# Side-chain swaps in a nanobody against a DUF3299 domain-containing protein

Our target is a DUF3299 domain-containing protein: MKQRALLFFTFLSTLGFAQERLTWNTFERLVFEEVYEPTTASWVQVPVWSDELRKWNGKRVKITGYVIALDAVSETYALSAFPFSSCFFCGAAGPESVLELDLKSSKVYLTDDVITFTGLLQLNEDPLKFPLTLKEASE

Our starting binder is a nanobody, numbered sequentially along its chain: QVQLQESGGGLVQPGGSLRLSCAASGSTSRIKIMGWYRQAPGKQRELVAAILSSGLTYYADSVKGRFTISRDNAKNTVYLQMNSLKPEDTAVYYCTARLGYFVSNYWGQGTQVTVSS

This is the structural model for those sequences.
Amino acid sequence: MKQRALLFFTFLSTLGFAQERLTWNTFERLVFEEVYEPTTASWVQVPVWSDELRKWNGKRVKITGYVIALDAVSETYALSAFPFSSCFFCGAAGPESVLELDLKSSKVYLTDDVITFTGLLQLNEDPLKFPLTLKEASE
Amino acid sequence: QVQLQESGGGLVQPGGSLRLSCAASGSTSRIKIMGWYRQAPGKQRELVAAILSSGLTYYADSVKGRFTISRDNAKNTVYLQMNSLKPEDTAVYYCTARLGYFVSNYWGQGTQVTVSS
């Protein structure tokens, strides 16, 4: 009769590791402002983070998108809500529709590969960075 | 700062070819995207072609298969090879460069392309 009281301890240990599914709609109301950057003499789109959006910062998330190869030398990738022909880099979609992939391990992807990544979401304020980075990203 | 200098525009007959060139000078190591826009009389500016540092290329549907964008990184120069030209390709063509993915375009002065018999 005392063995059934020990089963209450096993349900607490697994709830803290759930991933949250992130969709691109989460960022559809993200506001950008243009700021003059004197070191490059250029205007830069800078995100304006709401308190609601800031709650996502540092969360482990799962998101699906189109991989975009940005730079062959540095092996830099972005994840996009849209295929390359319809994406932010072609001027067809807003800056909220992309994030930088910071891959956990070196792996080669093709542009327009549709992949679900898991990683730590980072909201950036630095105008020299992507507004969104998926850190330690893996499939 | 980046300066963009375009060349190669002119008058051609329908079915002809032109090659546009754009040389970038200044802080060129930060250039992430180069491209070509065009503006016909009475129309808005439209993206024609773009090339990323990765070599990935984009073309507007209206020019696919006829135009080719290429880049010579050693010369910091982008080219637009325009084949099978049509009267509707008549426009001022502008070279562009972006020093970051979230940075506004730098613009060249434009070069006139006229396709007419």

Every structure and binding effect you meet here is computed, and none has been measured.

## p.Thr57Tyr

We begin in the binder's CDR2, where Thr57 only grazes the target's Phe84, and swap it for tyrosine. The p.Thr57Tyr mutant probably binds less strongly, by prediction, so the starting design remains our incumbent.

The ring makes hardly more contact. Meanwhile, binder Ser54 loses its backbone hydrogen bond with target Leu70 and its contact with Asp71, and binder Tyr106 loses its bond to target Thr40. The extra bulk may shift how the nanobody sits.

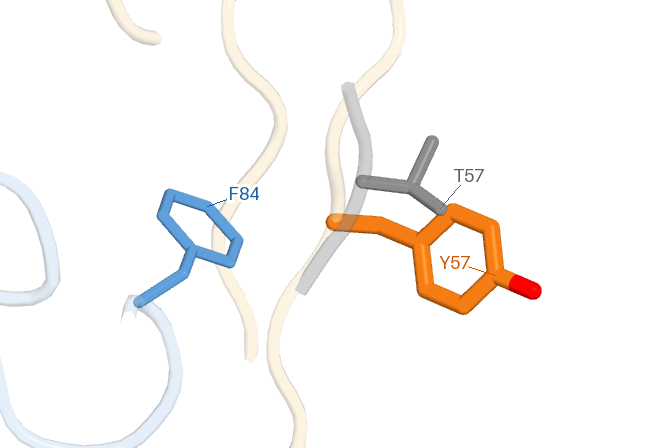
Here is p.Thr57Tyr beside target Phe84, with the old side chain gray, the new one orange and the target blue. In every panel, a dashed line is a polar contact in that particular model; the text goes by what most predictions agree on, which may be fewer bonds.

## p.Tyr101Phe

Over in CDR3, Tyr101 rests against the target's Leu70, Phe89 and Phe130. If we make p.Tyr101Phe, the binder is predicted to bind worse, so tyrosine stays.

Phenylalanine reaches the same three residues. The hydroxyl seems to contribute something, but the contacts don't tell us what.

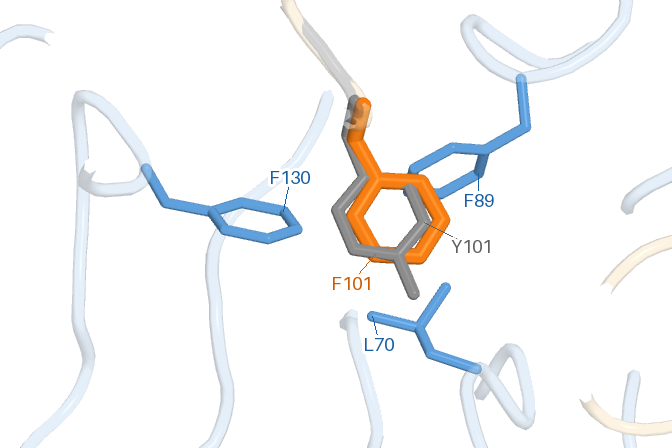
We see p.Tyr101Phe among target Leu70, Phe89 and Phe130.

## p.Ser104Asn

Binder Ser104 hydrogen-bonds to the target's Glu34 and pairs backbone to backbone with its Trp43. The p.Ser104Asn mutant's computed affinity probably stays level with the incumbent's, and we keep serine.

Both bonds survive, presumably because one needs only the backbone and either polar side chain can supply the other.

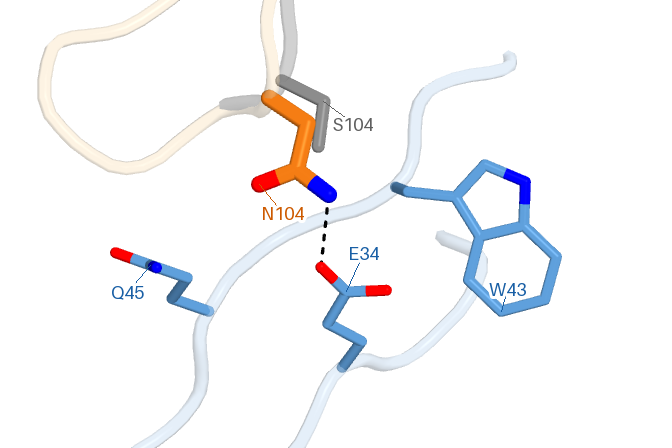
This is p.Ser104Asn with target Glu34, Trp43 and Gln45.

## p.Arg98Lys

Arg98, in CDR3, brushes the target's Phe88 and Phe89. For the p.Arg98Lys mutant, predicted affinity rises relative to the incumbent, and we carry the swap forward.

Lysine has no lasting contact with the target, but binder Val103 now settles against target Val44. Perhaps a slimmer side chain with the same charge lets the loop seat more comfortably.

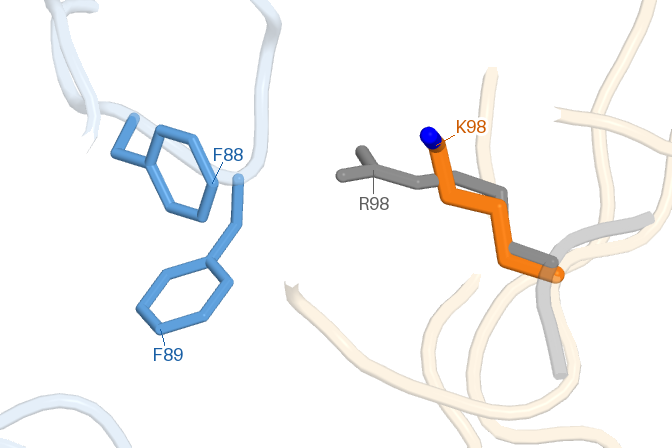
The p.Arg98Lys swap appears with target Phe88 and Phe89.

## p.Ser53Asn

Back in CDR2, Ser53 lies just within reach of the target's Leu70 and Asp71. Note that p.Ser53Asn is expected to strengthen the complex, so it joins Lys98 in the incumbent.

Asparagine lies against Asp71 and hydrogen-bonds to it. An amide is a good donor for a carboxylate, and the longer side chain likely spans a gap that serine leaves open.

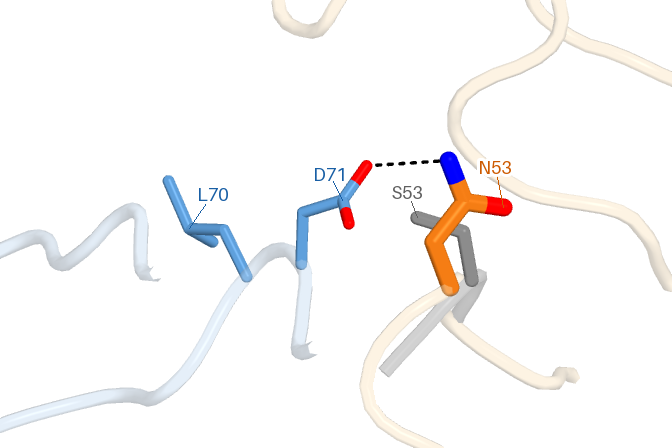
Here is p.Ser53Asn beside target Leu70 and Asp71.

## p.Gly55Glu

Binder Gly55 has no regular partner on the target. In the prediction, the p.Gly55Glu mutant probably binds about as strongly as the incumbent, which keeps its place.

Glutamate finds no partner either, although binder Val103 picks up a contact with target Ser42. The new charge may simply face solvent.

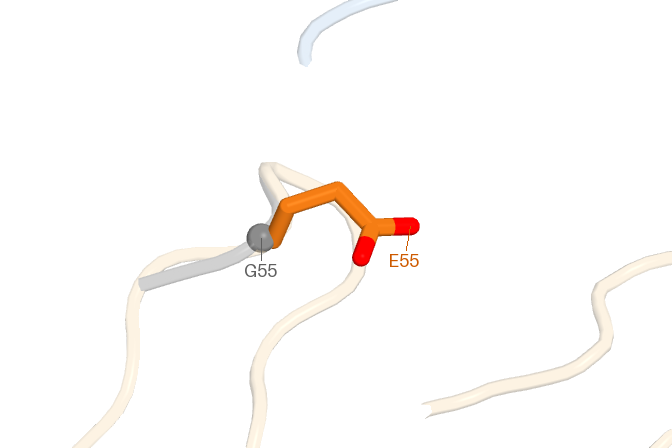
This is p.Gly55Glu, with no target residue near enough to draw.

## p.Tyr106Asp

In the incumbent's CDR3, Tyr106 hydrogen-bonds to the backbone of target Thr40. If we make p.Tyr106Asp, the binder is predicted to bind about equally well, and the swap is left behind.

Aspartate only skims target Ser42, and binder Val103 comes away from target Val44. However, binder Gln1 gains a backbone bond with Thr40, so the gain may offset the losses.

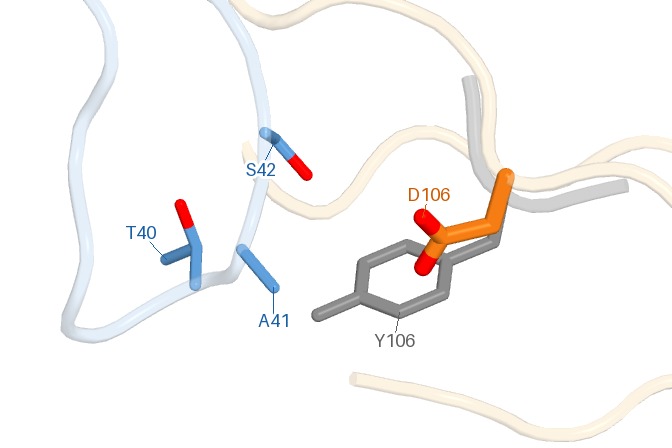
We see p.Tyr106Asp near target Thr40, Ala41 and Ser42.

## p.Tyr101Asn

Now asparagine replaces binder Tyr101, the neighbor of target Leu70, Phe89 and Phe130. The p.Tyr101Asn mutant's computed affinity probably sinks far below the incumbent's, and we drop it.

The complex can't be modelled with confidence, so we have no new contacts to read. A small polar amide is plausibly a poor substitute for a ring among three hydrophobic side chains.

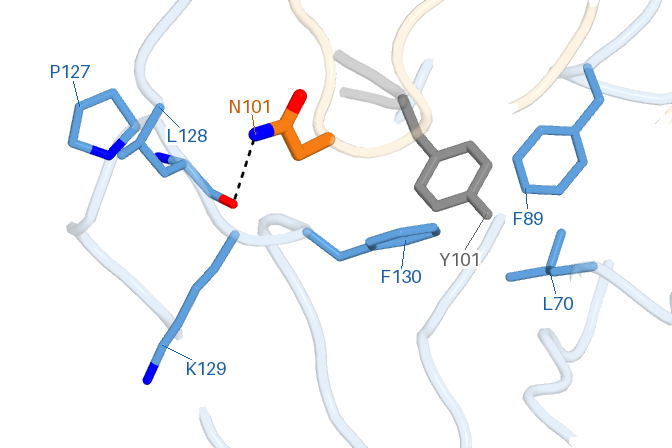
The p.Tyr101Asn swap appears with target residues including Leu70, Phe89 and Phe130.

## p.Tyr106Trp

We return to binder Tyr106 and its bond to the target's Thr40 backbone. For the p.Tyr106Trp mutant, predicted affinity stays roughly level with the incumbent's, so tyrosine remains.

Tryptophan keeps that bond, leans on target Ala41 and hydrogen-bonds to target Ser42. Added contacts, then, need not improve a prediction. With aspartate and tryptophan both tolerated, this position looks permissive.

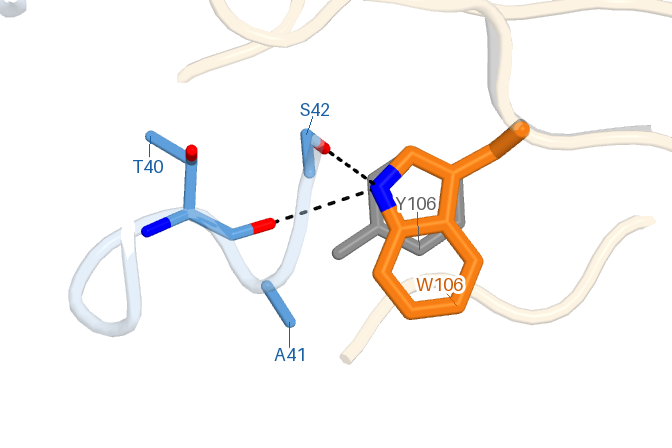
Here is p.Tyr106Trp beside target Thr40, Ala41 and Ser42.

## p.Leu56Val

Leu56, in CDR2, sits against the target's Phe84 and Thr111. Shortening it with p.Leu56Val is expected to leave the complex about as stable, and the incumbent stands.

Valine touches both partners too, which suggests that a smaller hydrophobic group is enough here.

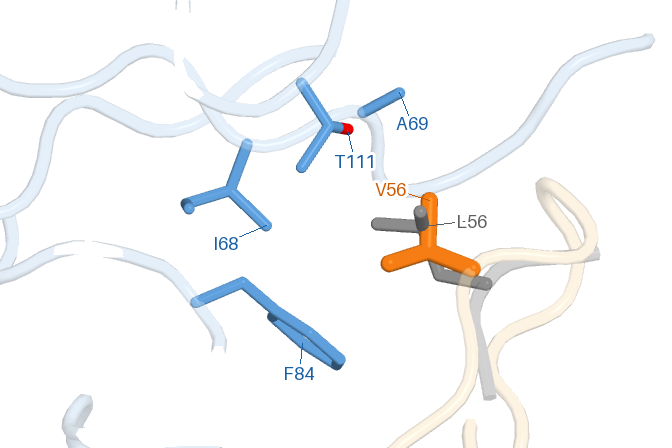
This is p.Leu56Val with target Ile68, Ala69, Phe84 and Thr111.

## p.Tyr101Ile

Next, isoleucine takes the place of binder Tyr101, whose ring meets target Leu70, Phe89 and Phe130. By prediction, the p.Tyr101Ile mutant probably binds far less strongly, so we keep tyrosine.

Again, no reliable arrangement of the complex emerges. Hydrophobicity alone seems insufficient. Since phenylalanine costs less than isoleucine or asparagine, we can infer that this patch prefers a flat aromatic ring, with tyrosine's the best of those tried.

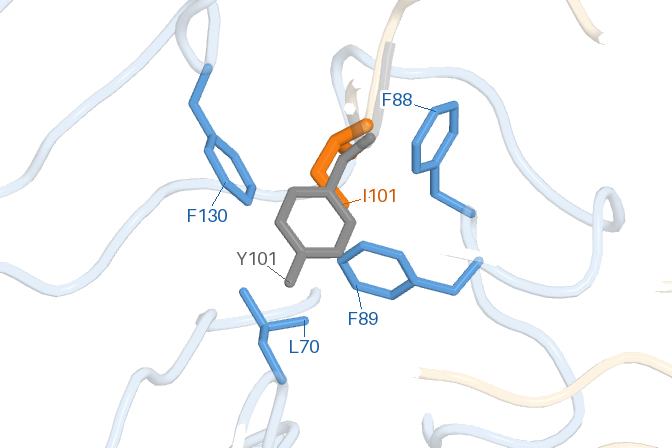
We see p.Tyr101Ile among target Leu70, Phe88, Phe89 and Phe130.

## p.Ser54Thr

Binder Ser54 touches the target's Ala69, Leu70 and Asp71. It hydrogen-bonds to the Ala69 backbone, and its own backbone pairs with that of Leu70. If we make p.Ser54Thr, the binder is predicted to bind far worse, and serine stays.

Threonine keeps the packing and the Ala69 bond but loses the pairing with Leu70. Bonds gained elsewhere, from binder Ser104 to target Glu34 and binder Tyr106 to target Ser42, don't compensate. One added methyl may be enough to push CDR2 out of line with this target strand.

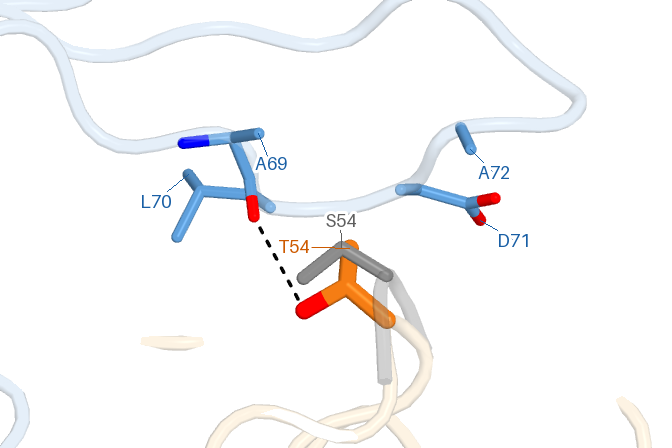
The p.Ser54Thr swap appears with target Ala69, Leu70, Asp71 and Ala72.

## p.Val103Ala

Val103, in CDR3, rests on the target's Val44. The p.Val103Ala mutant's computed affinity probably rises above the incumbent's, and we carry Ala103 forward with Asn53 and Lys98.

Alanine makes only glancing contact with target Ser42, Trp43 and Val44, so the contacts don't explain the gain. Possibly a smaller residue eases the backbone pairing of its neighbors with that strand.

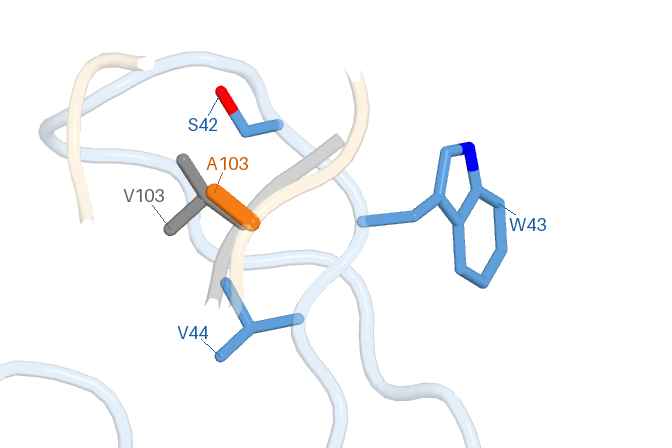
Here is p.Val103Ala beside target Ser42, Trp43 and Val44.

## p.Tyr58Phe

Tyr58, in CDR2, lies against the target's Phe84 and Cys90. For the p.Tyr58Phe mutant, predicted affinity holds about level with the incumbent's, and the swap isn't kept.

Both contacts persist, so the ring probably does the work. Compare binder position 101, where removing the same hydroxyl carries a cost.

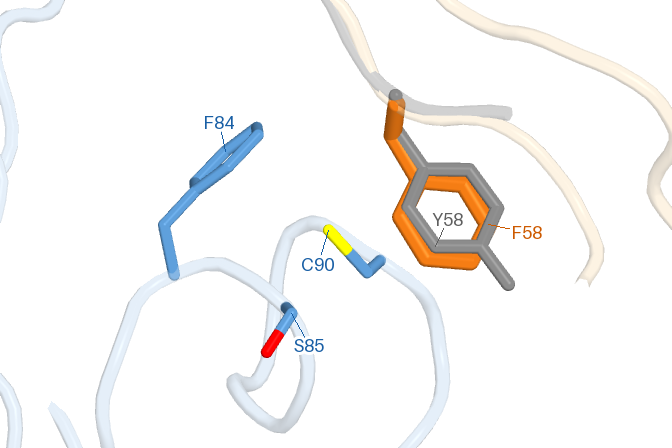
This is p.Tyr58Phe with target Phe84, Ser85 and Cys90.

## p.Thr57Val

Binder Thr57, at the fringe of target Phe84, now becomes valine. Note that p.Thr57Val is expected to leave the complex's strength essentially unchanged, so threonine stays.

Valine's contact is just as faint. It resembles threonine in shape, as tyrosine does not, so size may matter more than polarity here.

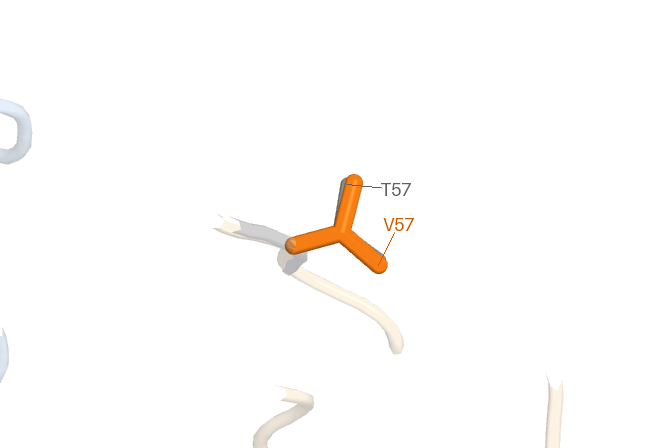
We see p.Thr57Val, with no target residue close enough to draw.

## p.Ser53Asn, p.Arg98Lys and p.Val103Ala together

Our best design carries these three swaps and is predicted to bind far better than the start: QVQLQESGGGLVQPGGSLRLSCAASGSTSRIKIMGWYRQAPGKQRELVAAILNSGLTYYADSVKGRFTISRDNAKNTVYLQMNSLKPEDTAVYYCTAKLGYFASNYWGQGTQVTVSS

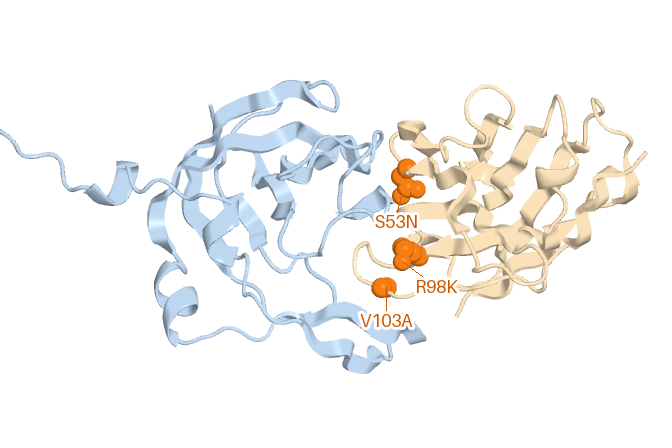
The whole final complex shows the target in pale blue, the binder in pale orange and the changed side chains as orange spheres.

So what does this target want? In the confidently modelled final interface, CDR2 and CDR3 each hydrogen-bond to a target strand and cover hydrophobic surface nearby.

In CDR2, the predictions favor Asn53 reaching target Asp71, and a small Ser54 against target Ala69 and Leu70. Binder Leu52, Leu56 and Tyr58 gather around target Phe84, with valine acceptable at 56 and phenylalanine at 58.

In CDR3, they favor tyrosine at 101, lysine over arginine at 98 and alanine over valine at 103. Binder Phe102, never swapped, contacts target Phe88, Pro95, Val98, Phe130 and Pro131. Its backbone pairs with target Gln45, as that of binder Ser104 does with target Trp43.

The swaps tried at binder positions 55, 104 and 106 make little difference. The predictions favor avoiding a bulky ring at 57 and, above all, avoiding an added branch at 54 or the loss of the aromatic ring at 101.